# Editing a nanobody against phosphopantetheine adenylyltransferase

The target is bacterial phosphopantetheine adenylyltransferase.

Target sequence: MSASPLRCEVARLRRTRRASRRAIYPGSFDPVTYGHIDVIERAAHVFDEVIVAVANNIQKKPLFDTRERVAMLLESTKSIKGIRIDVFDGLVIDFAHKNNANVLIRGLRMVSDFEYEFQMALTNRRLAEDIETVFLMPSEGYSFLSSTLIKEAVSLGADVSSFVPEDVAKRLKKRLSSRRRQGA

Starting nanobody, numbered sequentially along the chain: QVQLQESGGGLVQAGGSLRLSCAASGRTSSILAMGWFRQAPGKEREFVATIALYDDDTYYTDSVKGRFTISRDNAKNTVYLQMNSLKPDDTAVYYCAASNSVRYVNIDPSDYQYWGQGTQVTVSS

The two are predicted to dock like this:
Amino acid sequence: MSASPLRCEVARLRRTRRASRRAIYPGSFDPVTYGHIDVIERAAHVFDEVIVAVANNIQKKPLFDTRERVAMLLESTKSIKGIRIDVFDGLVIDFAHKNNANVLIRGLRMVSDFEYEFQMALTNRRLAEDIETVFLMPSEGYSFLSSTLIKEAVSLGADVSSFVPEDVAKRLKKRLSSRRRQGA
Amino acid sequence: QVQLQESGGGLVQAGGSLRLSCAASGRTSSILAMGWFRQAPGKEREFVATIALYDDDTYYTDSVKGRFTISRDNAKNTVYLQMNSLKPDDTAVYYCAASNSVRYVNIDPSDYQYWGQGTQVTVSS
């Protein structure tokens, strides 16, 4: 049974009236960790749509290129509803405006993160007063995770399978085993 | 920031072949998928084929499966559409498109942020 034009319009208006609360979770994700995934899952419970926004122009040379980071993210989050993965260049606030999102999500792991995140949040507010930064705390078991620490641990031969998805652990081992043999 | 330029269109007899190329320039590292759409006179733009640049997975509309092949050259940021066994019904303007967003498979025009100017393909009987 097809809906009448009016009923179709009302149904569309109802969806628009309950418009998505859309948030941006930006990061390098080089690579994604269980800490990142935990924040994504928590954000998906708070917001109707979460855009996991992979930064393309990282000042430091990343271990994995942008498409590799997206592939790992997509595999790691395939069971999480209400998310999509985008790549962005330039200022995150410009990306947020283009996507009609007024919330930036940041993971806040430890007190040592606070200074950097505070400065970034203030900078973004000065550049776009209509965009708010929301901090989400990962679960206690993941509060110490960082991509940098995990990369260092793998380069020293550690098993990081409890900190990153299995696919990510395999890619780390393959990538950093070559560097270790070369003395990098 | 991304510019797309198609080439390779033209006139061909039914049963013949053409190869379309789409060269991407600008900030191409942000592109996650590239695809081809086509628009015949008086019709809406329709999906033809897409390739995911993060894993090279491909998807085709049913009417071109087995005849068309999408592929890419990593070194040149170029995507190709090999079109074999062409039929008069394949006559259309073919558009290259690129996307910096993914969920699964990008088959809707709204999934694509960047578009080329189009290249005419005409298949004569």

All structures and binding effects here come from computation, not measurement.

## Round 1: Y54->R

Does Y54->R in CDR2 give the binder better affinity than the starting design has?

Prediction: No, much poorer affinity. The binder's Y54 lies against the target's helical residues R67, A71 and L74. With arginine, the model cannot place the binder reliably. Losing the ring and bringing a positive charge near R67 may both hurt.

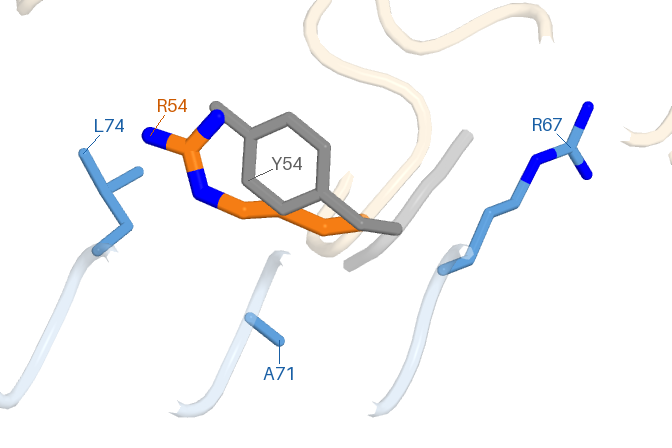
Y54->R beside the target's R67, A71 and L74, with the old side chain gray, the new one orange and target residues blue. Each close-up shows one of several predicted models, with close polar atoms joined by dashes; the description keeps to bonds found in a majority of the models.

## Round 2: Y54->D

Does the Y54->D variant still hold onto the target as well as before?

Prediction: No, it holds on far less well. Aspartate could in principle pair with the target's R67, yet no dependable binding position emerges. With both charges faring badly, this largely nonpolar patch seems to need the ring's packing.

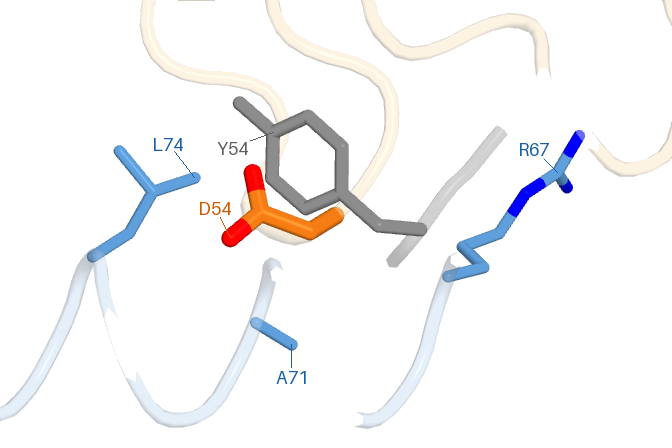
Y54->D with the target's R67, A71 and L74.

## Round 3: T28->D

Following T28->D in CDR1, how does the binder compare with the running best?

Prediction: It binds worse. The binder's T28 makes a backbone hydrogen bond to the target's R67. An acidic side chain is not needed for such a bond and might disturb the loop, but the variant's placement is too uncertain to show a cause.

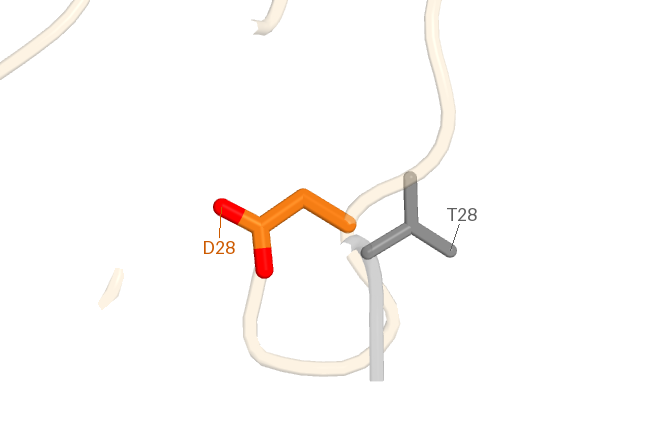
T28->D, with no target residue near enough to draw.

## Round 4: L53->I and Y104->L

Will the target be bound less tightly after L53->I in CDR2 and Y104->L in CDR3?

Prediction: Yes, less tightly. The binder's L53 rests against the target's R67, while Y104 only grazes the target's K78. Isoleucine branches closer to the backbone, and leucine removes a ring. The resulting complex is uncertain, and neither edit can be singled out.

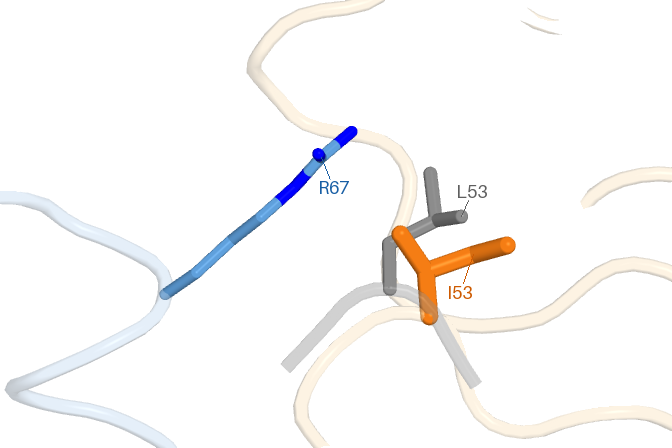
L53->I beside the target's R67.

## Round 5: S30->N and S101->G

Would the variant with S30->N in CDR1 and S101->G in CDR3 bind better or worse than the running best?

Prediction: Worse. The binder's S30 sits against the target's V87, and S101 hydrogen-bonds to the target's D86. The variant finds no clear docking position. Glycine removes a hydroxyl and loosens the backbone, a plausible cost, though the pair does not isolate it.

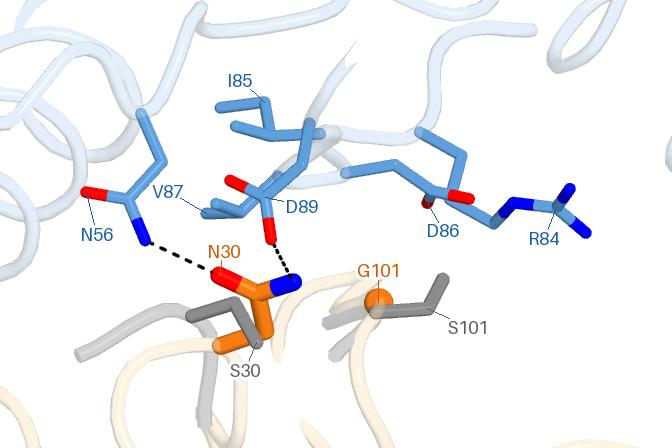
S30->N and S101->G with the target's N56, R84, I85, D86, V87 and D89.

## Round 6: S30->N and Y104->R

Do S30->N and Y104->R give the binder better affinity than the running best has?

Prediction: Yes, better affinity. The binder's N30 keeps serine's contact with the target's V87, and its longer amide side chain adds hydrogen bonds to the target's N56 and D89. R104, like the tyrosine, just brushes the target's K78. The binder's S101 also gains a hydrogen bond to the target's R84. This round cannot divide the credit, and both edits carry forward.

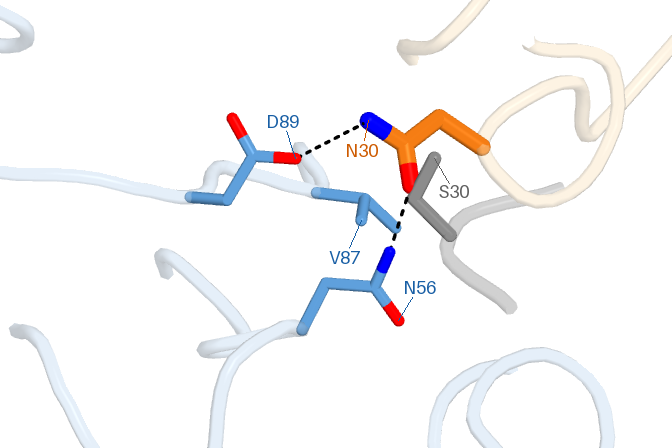
S30->N with the target's N56, V87 and D89.

## Round 7: V102->T

Does the variant with V102->T in CDR3 still hold onto the target as well as before?

Prediction: Yes, and even better. Threonine keeps valine's branched shape and its backbone-to-backbone hydrogen bond with the target's strand residue I85, but packs against the target's L74 instead of I85. The binder's R104 now hydrogen-bonds to the L74 backbone, and its R27 meets the target's D89. A subtle reseating of the loops may explain the gain. T102 is kept.

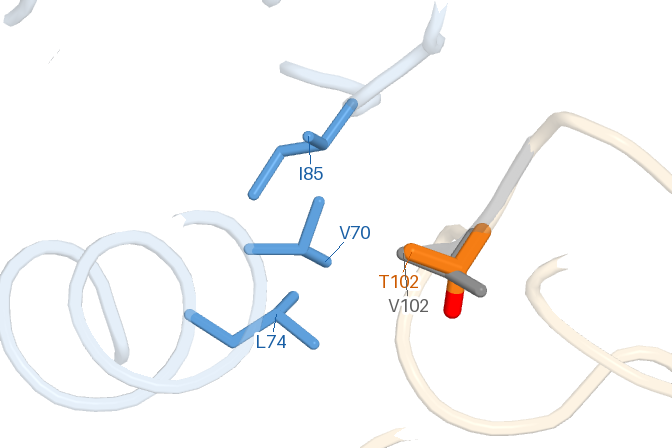
V102->T with the target's V70, L74 and I85.

## Round 8: Y54->N

Following Y54->N, how does the binder compare with the running best?

Prediction: It binds far worse. The binder's Y54 by now covers the target's V70 as well as R67, A71 and L74. Asparagine leaves the binding arrangement unresolved. Although uncharged, it is probably too small and polar to cover this surface.

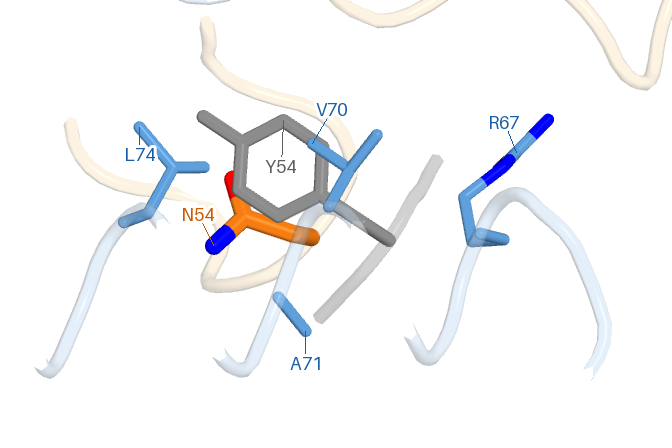
Y54->N with the target's R67, V70, A71 and L74.

## Round 9: Y54->F

Will the target be bound less tightly after Y54->F?

Prediction: Yes, less tightly. Phenylalanine lies against the same target residues as tyrosine, while the binder's R27 loses touch with the target's D89. The ring seems enough to preserve the docking. Tyrosine's hydroxyl appears to add something, but the local contacts do not show what.

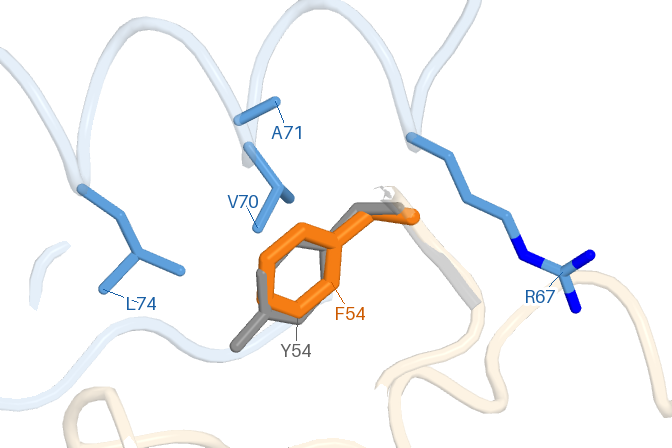
Y54->F with the target's R67, V70, A71 and L74.

## Round 10: R104->H

Would the R104->H variant bind better or worse than the running best?

Prediction: Much worse. The binder's R104 packs against the target's L74 and hydrogen-bonds to the backbone of L74 and T77. Histidine merely skims the target's K78, probably lacking the reach for those bonds. The binder also loses the contacts from its R27 to D89 and its S101 to R84.

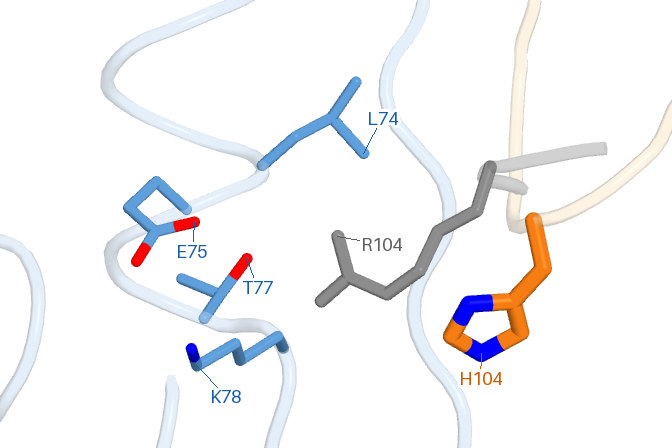
R104->H with the target's L74, E75, T77 and K78.

## Round 11: T28->L and R104->H

Do T28->L and R104->H give the binder better affinity than the running best has?

Prediction: No, much poorer affinity. The binder's L28 retains the backbone hydrogen bond to the target's R67. H104 rests on the target's L74 but lacks arginine's hydrogen bonds, and the binder's S101 again lets go of R84. R104->H alone causes a large predicted loss, so this says little about leucine.

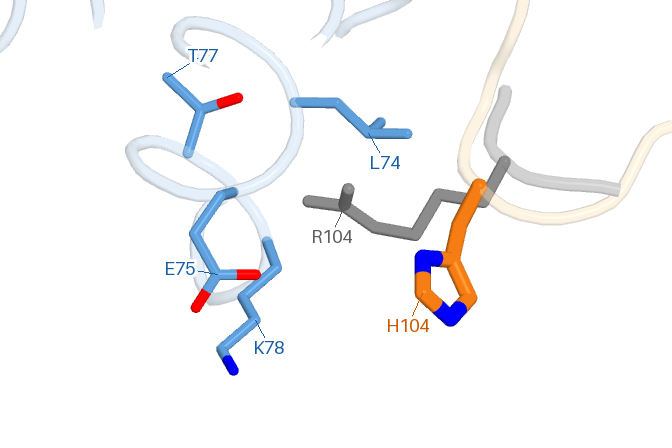
R104->H in the paired variant, with the target's L74, E75, T77 and K78.

## Round 12: A33->V

Does the variant with A33->V in CDR1 still hold onto the target as well as before?

Prediction: Yes, and even better. Neither alanine nor valine makes lasting contact with the target, so the contacts do not explain the gain. The bulkier side chain might brace the binder's own loops. V33 joins the running best.

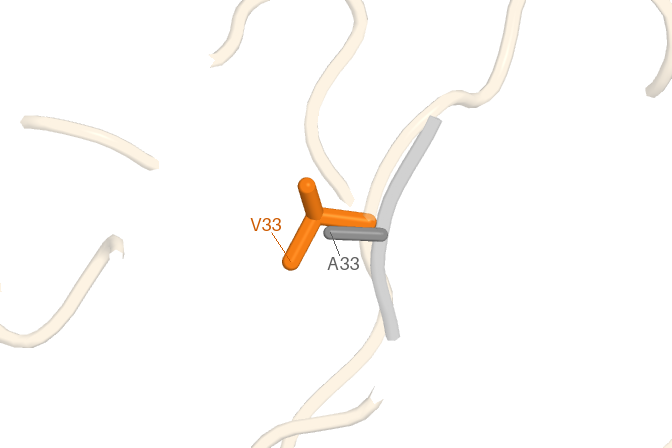
A33->V, with no target residue near enough to draw.

## Round 13: S29->T and L32->Q

Following S29->T and L32->Q in CDR1, how does the binder compare with the running best?

Prediction: It binds far worse. The binder's S29 hydrogen-bonds to the target's N56, whereas T29 only grazes N56 and R67. Q32 still lies against the target's V70 and V87, but puts a polar amide where leucine matched their nonpolar surfaces. Either edit could be responsible, and new packing of the binder's S101 against D86 does not compensate.

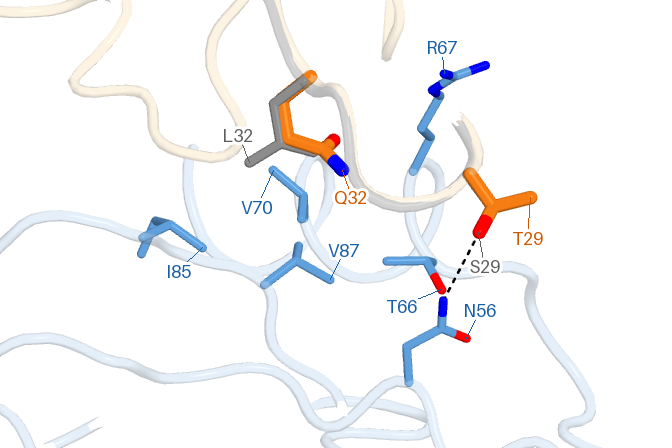
S29->T and L32->Q with the target's N56, T66, R67, V70, I85 and V87.

## Round 14: N100->D and S101->D

Will the target be bound less tightly after N100->D and S101->D in CDR3?

Prediction: Yes, far less tightly. The binder's N100 pairs backbone to backbone with the target's V87, and S101 hydrogen-bonds to the target's D86. With the aspartates, no trustworthy complex is modelled. Repulsion from D86 is a likely factor, though the edits are not tested separately.

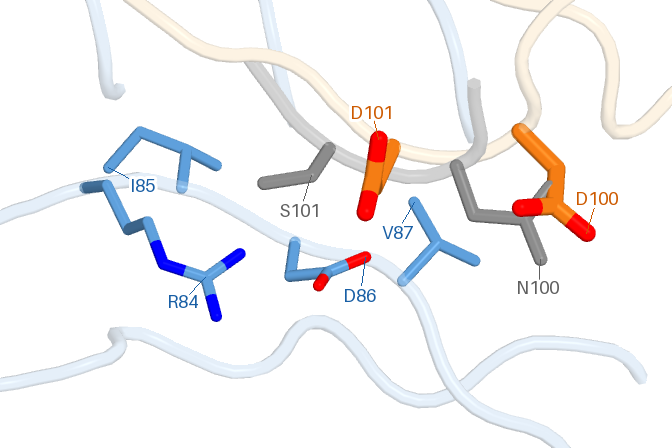
N100->D and S101->D with the target's R84, I85, D86 and V87.

## Round 15: R104->Y

Would the R104->Y variant bind better or worse than the running best?

Prediction: Much worse. Here the binder's R104 hydrogen-bonds to the backbone of the target's L74 and lies along L74 and K78. The original tyrosine makes only glancing contact with K78. As with histidine, a ring seems unable to replace arginine's flexible reach and hydrogen-bonding tip.

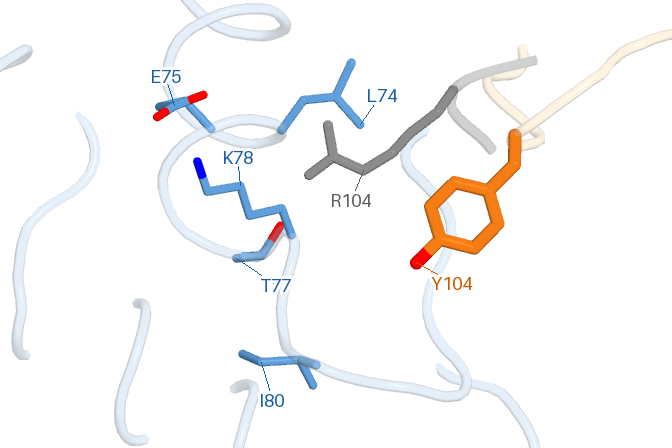
R104->Y with the target's L74, E75, T77, K78 and I80.

## Round 16: N30->S and A52->Q

Do N30->S in CDR1 and A52->Q in CDR2 give the binder better affinity than the running best has?

Prediction: No, poorer affinity. The binder's S30 still touches the target's V87 but gives up the hydrogen bonds to N56 and D89. Position 52 has no persistent target contact with either residue. The binder's N100 and R104 gain hydrogen bonds to the backbone of V87 and T77, respectively. Losing the amide is a plausible cause, but Q52 could also contribute.

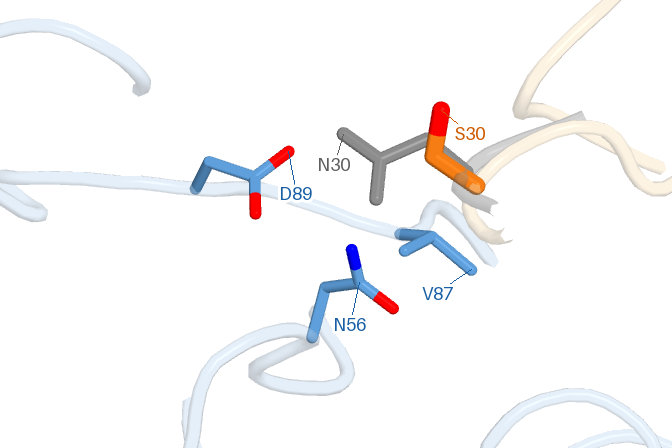
N30->S with the target's N56, V87 and D89.

## Round 17: Y54->F

With V33 now in place, does the Y54->F variant hold onto the target as well as the running best?

Prediction: No, it holds on far less well. Phenylalanine again covers the target's R67, V70, A71 and L74, so the contacts leave the drop unexplained. The preference for tyrosine holds in both backgrounds.

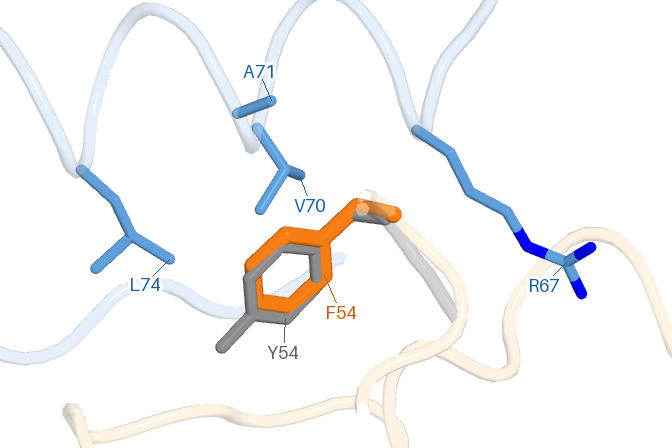
Y54->F in the V33 design, with the target's R67, V70, A71 and L74.

## The final design

The overall best, from round 12, carries S30->N, A33->V, V102->T and Y104->R. It is predicted to bind far better than the starting design, and its interface is modelled with confidence.

Final sequence: QVQLQESGGGLVQAGGSLRLSCAASGRTSNILVMGWFRQAPGKEREFVATIALYDDDTYYTDSVKGRFTISRDNAKNTVYLQMNSLKPDDTAVYYCAASNSTRRVNIDPSDYQYWGQGTQVTVSS

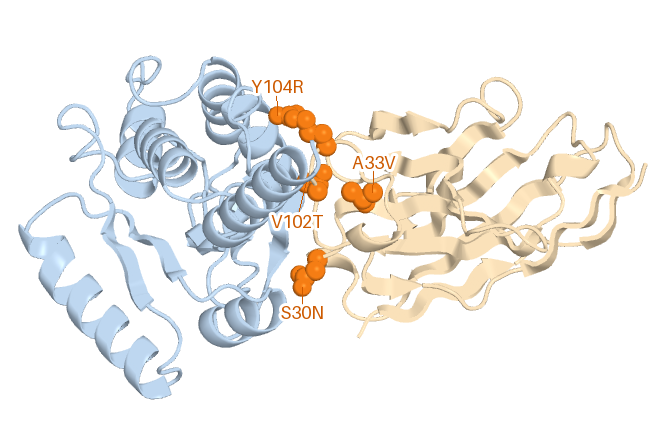
The whole final complex, with the target pale blue, the binder pale orange and the side chains that differ from the start as orange spheres.

## What this target wants from a binder

On the target's helical face, the predictions favor tyrosine at binder position 54, spread across R67, V70, A71 and L74. They also favor arginine at binder position 104, long enough to pack on L74 and hydrogen-bond to its backbone.

Along the target's I85 to V87 strand, they favor a CDR3 that pairs through the backbone at N100 and T102, with a small hydroxyl side chain at 101 for the target's D86. Threonine is preferred to valine at 102.

In CDR1, the favored design has serine at 29 and asparagine at 30 to hydrogen-bond with the target's N56, the latter also reaching D89. Leucine at 32 covers the target's V70 and V87. These preferences rest on paired edits, whereas valine at 33 helps on its own, apparently indirectly. The binder's R27 and R103 form modelled salt bridges with the target's D89 and E49, respectively, but neither is tested by an edit.

The predictions argue against charged or small polar residues at binder position 54, and even against phenylalanine there. They also disfavor histidine or tyrosine at 104, aspartate at 28, and aspartates together at 100 and 101.